# Reading a nanobody interface on a carrier protein

The target is a carrier domain-containing protein from Actinokineospora, and the sequence here may be a single domain of it.

Target sequence: MCISHEIAGMVRQVAQSCGGQVPEIGPNATLEGDLRFDSVDLAALQAALARRFGPGVDLPAHVNSLPLEAIIGLTVADVVDHVRAAVAG

The binder is a nanobody of 119 residues. Both chains are numbered sequentially, without an antibody scheme.

Starting sequence: EVQLVESGGGLVKPGGSLRLSCAASGFIGYFAVDAWFRQAPGKEREFVSKISFRGYTKYADSVKGRFTISRDNAKNSLYLQMNSLRAEDTAVYYCARFFLEGSTYIEIWGQGTLVTVSS

This is the structural model for those sequences.
Amino acid sequence: MCISHEIAGMVRQVAQSCGGQVPEIGPNATLEGDLRFDSVDLAALQAALARRFGPGVDLPAHVNSLPLEAIIGLTVADVVDHVRAAVAG
Amino acid sequence: EVQLVESGGGLVKPGGSLRLSCAASGFIGYFAVDAWFRQAPGKEREFVSKISFRGYTKYADSVKGRFTISRDNAKNSLYLQMNSLRAEDTAVYYCARFFLEGSTYIEIWGQGTLVTVSS
Repeated sequence: MCISHEIAGMVRQVAQSCGGQVPEIGPNATLEGDLRFDSVDLAALQAALARRFGPGVDLPAHVNSLPLEAIIGLTVADVVDHVRAAVAG
Repeated sequence: EVQLVESGGGLVKPGGSLRLSCAASGFIGYFAVDAWFRQAPGKEREFVSKISFRGYTKYADSVKGRFTISRDNAKNSLYLQMNSLRAEDTAVYYCARFFLEGSTYIEIWGQGTLVTVSS
């Protein structure tokens, strides 16, 4: 099972901010800038990730560990990498 | 102490307009968003509209084209302009602020303001 494909699907479902018009979601798409995520959207993504991959996935803790520039630039690939690390550990 | 206070509710006839205000005392963390929710008698609280700190807006389908959310950063105030009101818009309206602080999702709610749409 490809974790990045599953996570991209979850991100797409959350990103429906304008009634289903979602841009192509590549690994470099930023959650805040490109996908317009806010904390409600991030909480929804976290819930989906935890449901699929277990409570060891803690996206808010990951965000808290980052410097401001990395938080603003947080990408889909960053989320995938975090989930892979959490599942492997 | 109380960080969000709504005002501007009242009785209005169908087709009328109201403007709700929410005065906030502002902490702003990561991924911050302000929102309006409403709760009609006997129903669950439902999403109405939100505005991210960068100004991105979203609306429930039932209010699109009739309601407009805005924020005045200088006054730290959130607004909901409600036009073409209908009986089904009758509810207690709540403002809310959501943000990430440290590793914790924070949600702050106001006490609500009643909007009644009746002929």

The target's site centres on S39 and V40, flanked by the acidic D38 and D41. Its L42, A43, P60, V63, L68, I71 and I72 offer nonpolar surface, while E32, R36 and D58 add further charges.

All structures and binding changes here are computational predictions, not laboratory observations. Each mutant is made from, and compared with, the working design, meaning the best sequence so far.

## Around the target's D38, S39 and V40

In the model, do the binder mutations F98Y and Y105W tighten or loosen the complex?

They loosen it. In the binder's CDR3 loop, F98 rests on target V40, while Y105 lies against target S39, L42, A43 and P60 and hydrogen-bonds to the L42 backbone. Larger side chains may crowd this surface, but the mutant cannot be placed reliably.

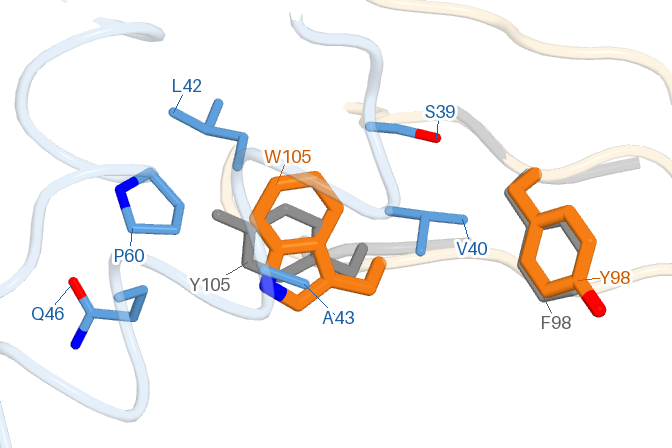
Binder F98Y and Y105W near target V40, L42 and P60, with old side chains gray, new ones orange and target residues blue. Here and below, any dashes link polar atoms that lie close in one sampled model; some don't hold up in repeat predictions, and the text doesn't count them.

Which word describes the predicted binding consequence of A32H with K50N?

Decline. Binder A32, in CDR1, only grazes target D38, whereas K50, in CDR2, forms salt bridges with target D38 and D41. Asparagine cannot supply that positive charge, a plausible cost, although there is no dependable structure and the histidine may contribute.

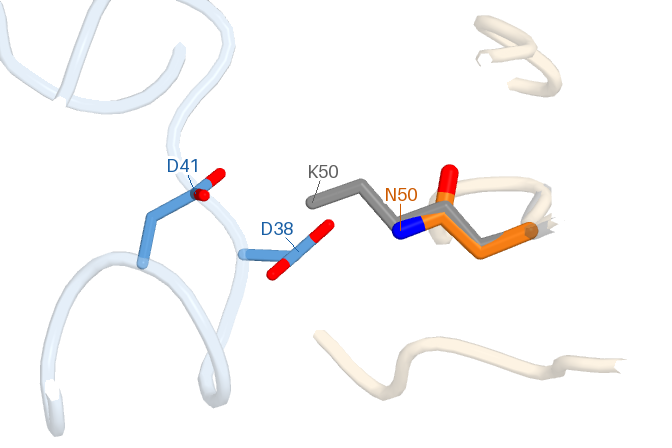
Binder K50N, laid onto the working design's pose, beside target D38 and D41.

Consider F98G with Y105W. Does the pair raise, lower or preserve predicted binding?

It lowers it. Glycine removes the binder ring that covers target V40, and tryptophan again removes the tyrosine hydroxyl at binder position 105. The new contacts are uncertain, and neither mutation is tested alone.

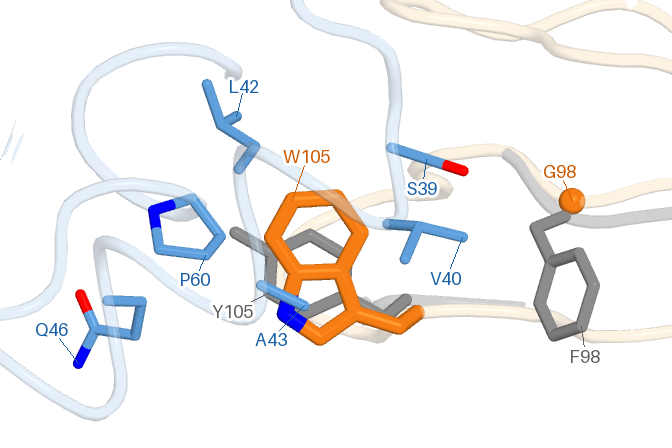
Binder F98G and Y105W near target S39, V40, L42 and P60.

How would you characterise the modelled effect of V33R with S103L?

Unfavourable: predicted binding suffers. Binder V33 sits against target D38, and binder S103 against target A61. Arginine beside an aspartate looks attractive, but it may be too long for valine's space. The model settles on no clear arrangement that could confirm this.

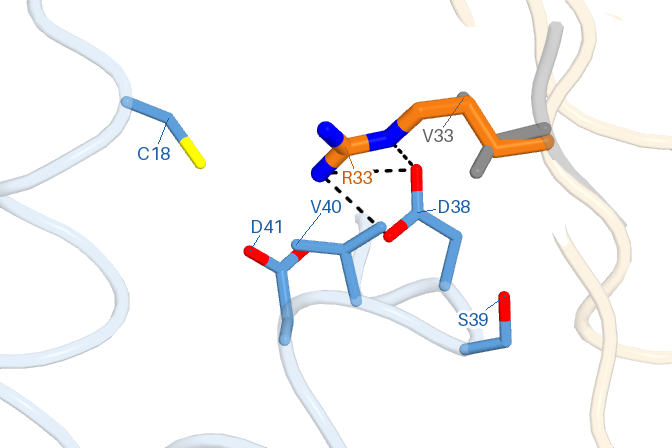
Binder V33R beside target C18, D38 and D41.

Should F31S with V33I be expected to bind worse than the working design?

Yes, worse. Binder F31 nestles among target E32, D38, S39, L42 and I71, and its backbone hydrogen-bonds to S39. Serine could keep the backbone bonds but hardly the ring's packing, and isoleucine adds bulk by target D38. Without a trustworthy pose, both explanations remain inferences.

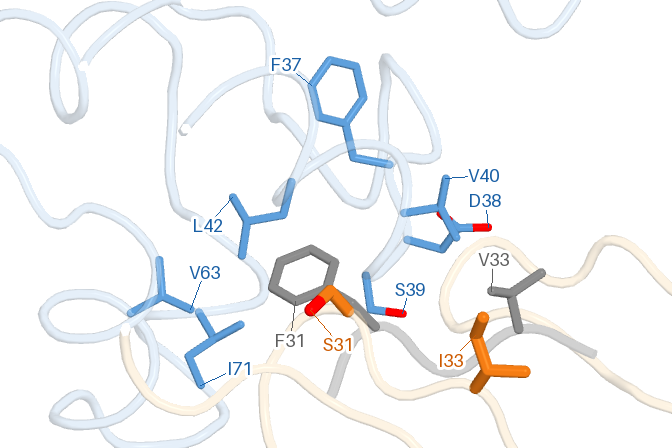
Binder F31S and V33I among target D38, S39, L42 and I71.

Do F99N and Y105W tighten or loosen the computed complex?

They loosen it. Binder F99 bonds to target S39 through its backbone, which asparagine could also do, though the mutant's geometry is unresolved. Y105W has now lost ground with three different partners, which casts suspicion on tryptophan without isolating it.

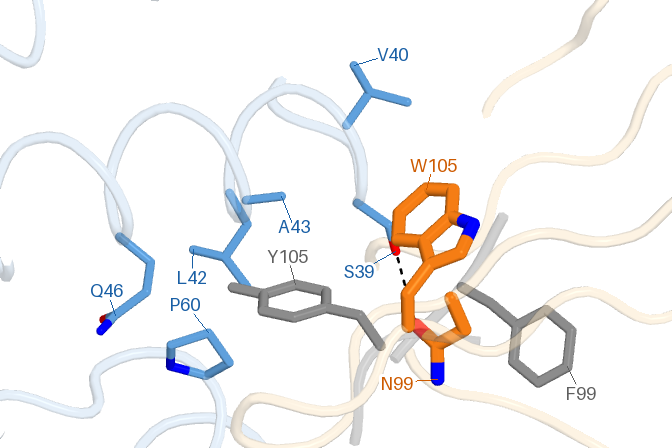
Binder F99N and Y105W near target S39, L42, A43 and P60.

## The flank at the target's E32, R36 and I71

What is predicted for binding with K50H and Y56E?

Decline. Histidine is mostly neutral, so it probably substitutes poorly for binder K50 beside target D38 and D41. Glutamate might pair with target R36, but it removes the CDR2 ring that leans on that residue. No reliable placement emerges.

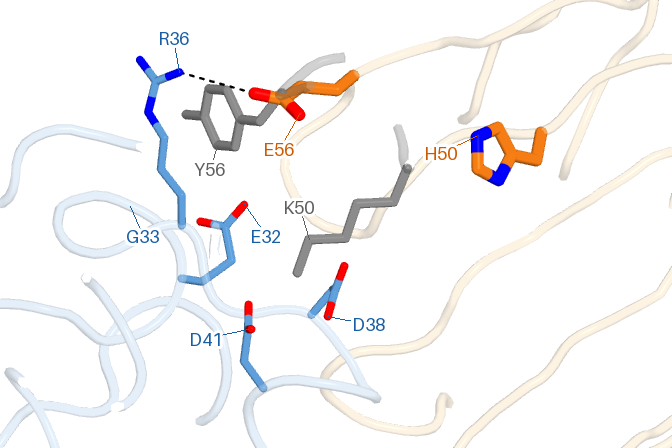
Binder K50H and Y56E facing target R36, D38 and D41.

Take Y30V with M98 in place of F98, that is, Y30V with F98M. Is modelled binding raised, lowered or preserved?

It is raised, and both mutations enter the working design. In CDR1, Y30 touches target L68 and I71, whereas V30 meets E32, I71 and I72. Binder M98 keeps the packing on target V40, though without the backbone bond to S39. Binder F31, R54 and Y56 gain contacts with target L31, I72 and G33 respectively, so the compact valine may let this flank settle closer.

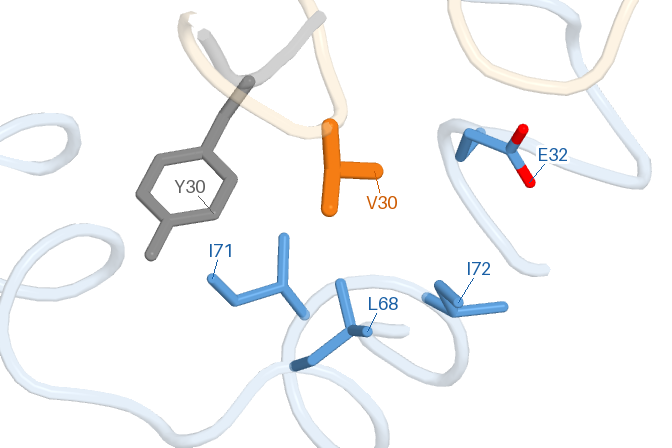
Binder Y30V beside target E32, L68, I71 and I72.

## From the target's P60 patch across to E32

What is the predicted effect of S103V with Y105F?

Favourable: modelled binding improves, and both mutations are kept. Binder S103, by now hydrogen-bonded to target D58, gives way to a valine against P60 and A61. Binder Y105 currently touches target S39, V40 and A43, while F105 covers S39, L42, A43 and P60. Better coverage of this nonpolar patch may explain the gain.

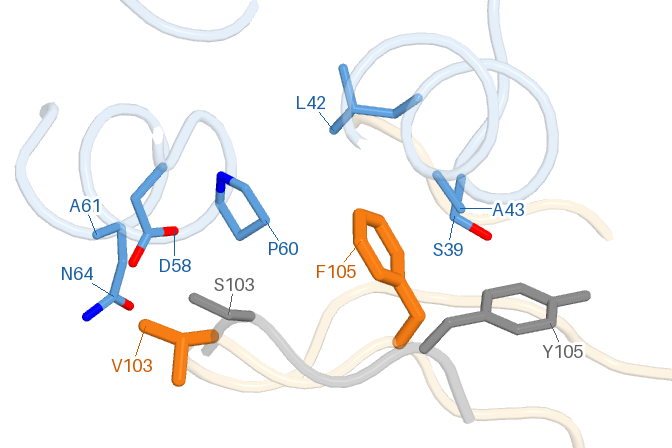
Binder S103V and Y105F near target L42, D58, P60 and A61.

Is the mutant with V33I and L100V expected to bind worse than the working design?

Yes, far worse. Binder I33 still touches target D38. In CDR3, L100 reaches target P60 and V63, but the shorter V100 meets S39 and P60. Binder M98 also loses target V40, and V103 loses P60, suggesting that the pair disturbs how the loop sits.

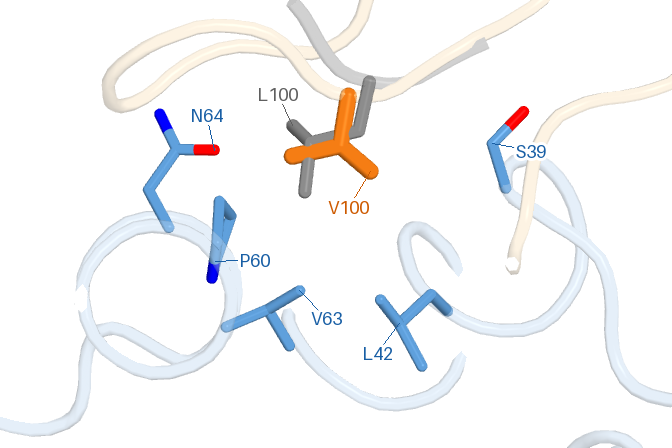
Binder L100V among target S39, P60 and V63.

According to the model, do R54K and M98I tighten or loosen the complex?

They loosen it greatly. In CDR2, K54 keeps arginine's salt bridge to target E32, while binder I98 keeps target V40 but trades a backbone bond to S39 for packing. Other contacts come and go, and these modest shifts do not explain so large a drop.

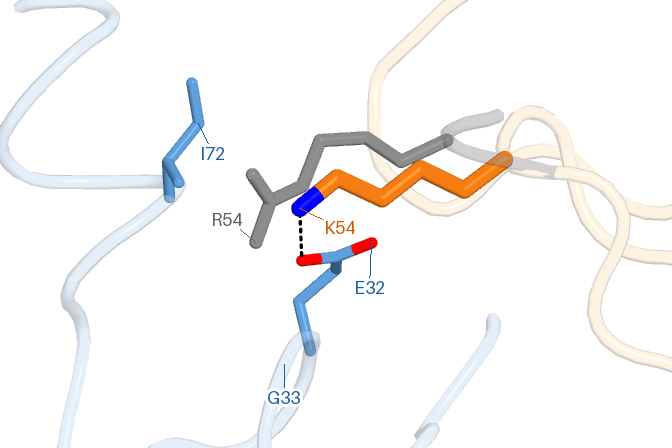
Binder R54K beside target E32, G33 and I72.

What verdict sums up the computed binding change for L100F with V103S?

Improvement, and both are carried forward. Where binder L100 touches target P60 and V63, F100 spreads over S39, L42, A43 and P60. Binder F105 yields L42 and P60 and picks up target V40, while S103 exchanges its predecessor's packing for the hydrogen bond to target D58. The two rings appear to divide the nonpolar surface between them.

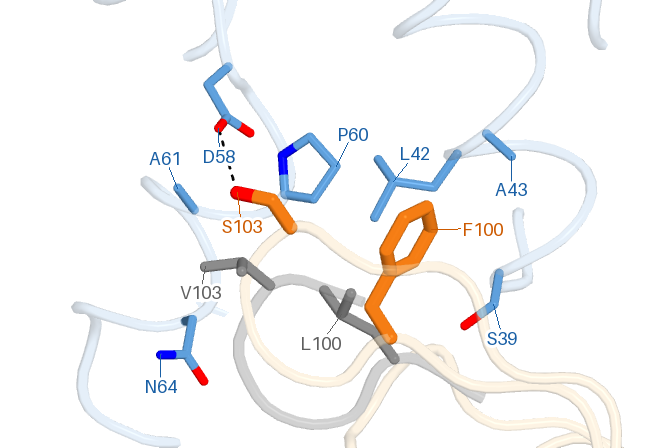
Binder L100F and V103S near target L42, A43, D58 and P60.

Consider V30I with Y56D. Does this raise, lower or preserve predicted affinity?

It lowers it sharply. Binder I30 retains valine's contacts and adds target L68. Binder D56 forms a salt bridge with target R36 but loses tyrosine's packing on E32 and G33, and the bond from binder S103 to target D58 disappears. A new charge pair may not repay the lost ring, especially near the target's acidic E32.

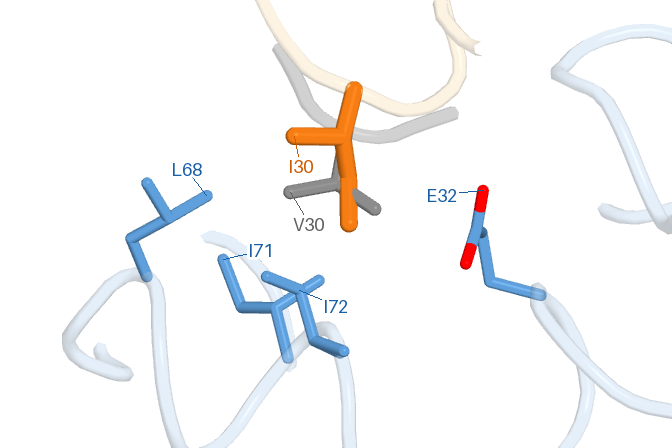
Binder V30I beside target E32, L68, I71 and I72.

## The binder's CDR3 and CDR1 loops

How does the model judge M98F, G102I and F105Y together?

Favourably: predicted binding improves, and all three join the working design. Binder F98 lies on target V40 as methionine does, and Y105 keeps target S39, V40 and A43. Like glycine, binder I102 only brushes target P60, A61 and N64. The contacts leave the gain unexplained, although replacing glycine might steady the loop.

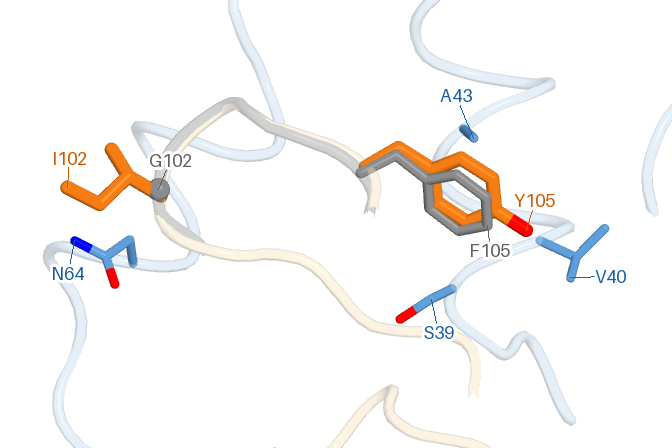
Binder G102I and F105Y near target S39, V40, A43 and N64.

Would you expect F98L with F100E to bind worse than the working design?

Yes, the prediction is far worse. The binder loses one ring from target V40 and another from the patch around L42, A43 and P60. No credible pose results, but burying glutamate's charge on nonpolar surface would probably be costly.

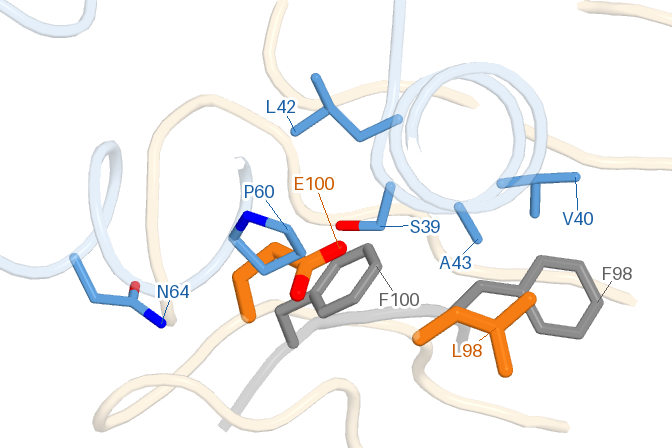
Binder F98L and F100E facing target V40, L42, A43 and P60.

Do V30Y and I102G tighten or loosen the modelled complex?

They loosen it. Binder Y30 returns to target L68 and I71, giving up E32 and I72, and binder Y56 also loses E32. G102 remains at the fringe of the interface. This agrees with a preference for valine at binder position 30, though glycine's flexibility could matter too.

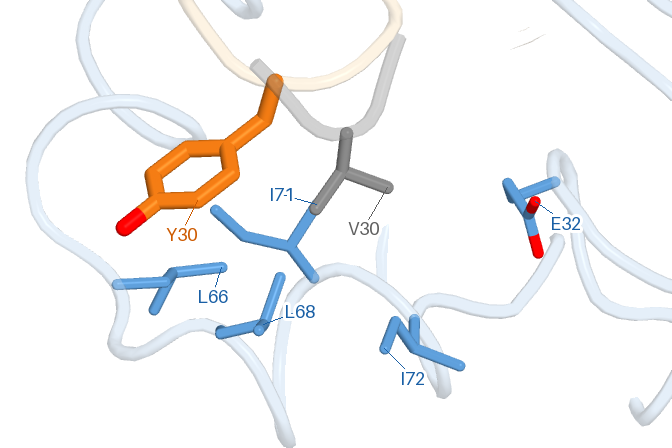
Binder V30Y among target E32, L68, I71 and I72.

How does predicted binding respond to V33Y with S103M?

Decline, and a steep one. Tyrosine may overfill the space where binder V33 meets target D38, and methionine lacks the hydroxyl of binder S103, which bonds to target D58. The mutant's placement is too uncertain to check either idea.

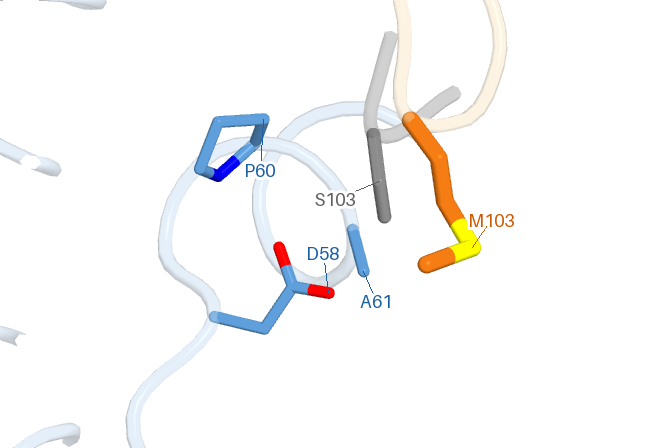
Binder S103M beside target D58, P60 and A61.

## Around the target's L42

Does F31R with F100L raise, lower or preserve computed binding?

It lowers it greatly. Binder F31 now sits among target L31, E32, F37, D38, L42, V63 and I71, a largely hydrophobic pocket that probably suits arginine poorly. Leucine at binder position 100 also removes a ring from target L42 and A43. The new contacts cannot be assigned with confidence.

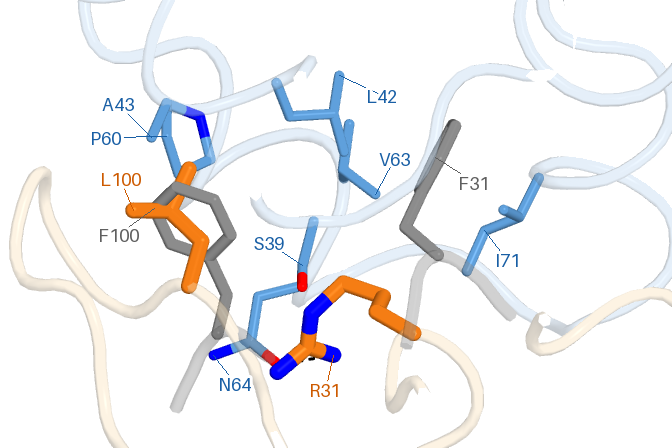
Binder F31R and F100L near target L42, P60, V63 and I71.

How would you describe the predicted effect of R54I with F100I?

Strongly unfavourable. Binder R54 touches target I72 and forms a salt bridge with E32, which isoleucine cannot do. At binder position 100, a branched side chain may cover target L42, A43 and P60 less well than a flat ring. The model offers no firm structure to test this.

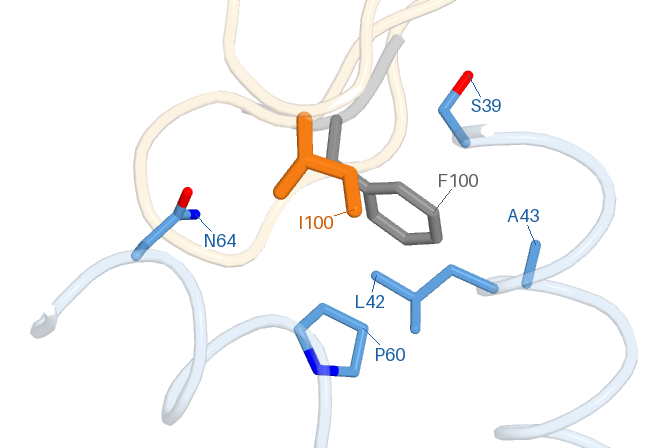
Binder F100I beside target S39, L42, A43 and P60.

## The whole interface

The best design overall is the mutant that introduces M98F, G102I and F105Y. Its net changes from the start are Y30V, L100F and G102I. It is predicted to bind far better than the starting sequence, with a confidently modelled interface.

Final sequence: EVQLVESGGGLVKPGGSLRLSCAASGFIGVFAVDAWFRQAPGKEREFVSKISFRGYTKYADSVKGRFTISRDNAKNSLYLQMNSLRAEDTAVYYCARFFFEISTYIEIWGQGTLVTVSS

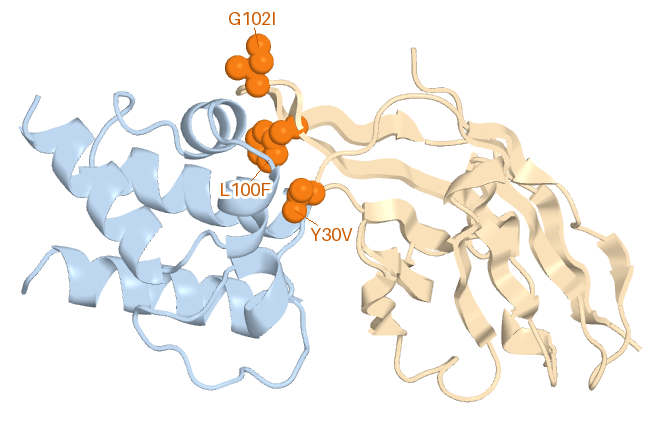
The final complex, with the target pale blue, the binder pale orange and side chains that differ from the start as orange spheres.

The predictions favour an aromatic core on the binder: F31 in the pocket by target L42 and I71, with its backbone bonded to S39; F100 across target L42, A43 and P60; and F98 and Y105 against target V40.

Around that core, they favour compact valines at binder positions 30 and 33, positive K50 and R54 opposite target D38 and E32, and Y56 along target G33 and R36. Binder S103 bonds to target D58, and binder K58 to the backbone of target C18. Binder I102 belongs to the preferred combination despite making little contact.

They disfavour charge at binder positions 31 and 100, tryptophan at 105, extra bulk at 30 or 33, and replacement of the CDR2 residues K50, R54 and Y56. Because every mutant carries several mutations, these preferences are best read as applying to combinations.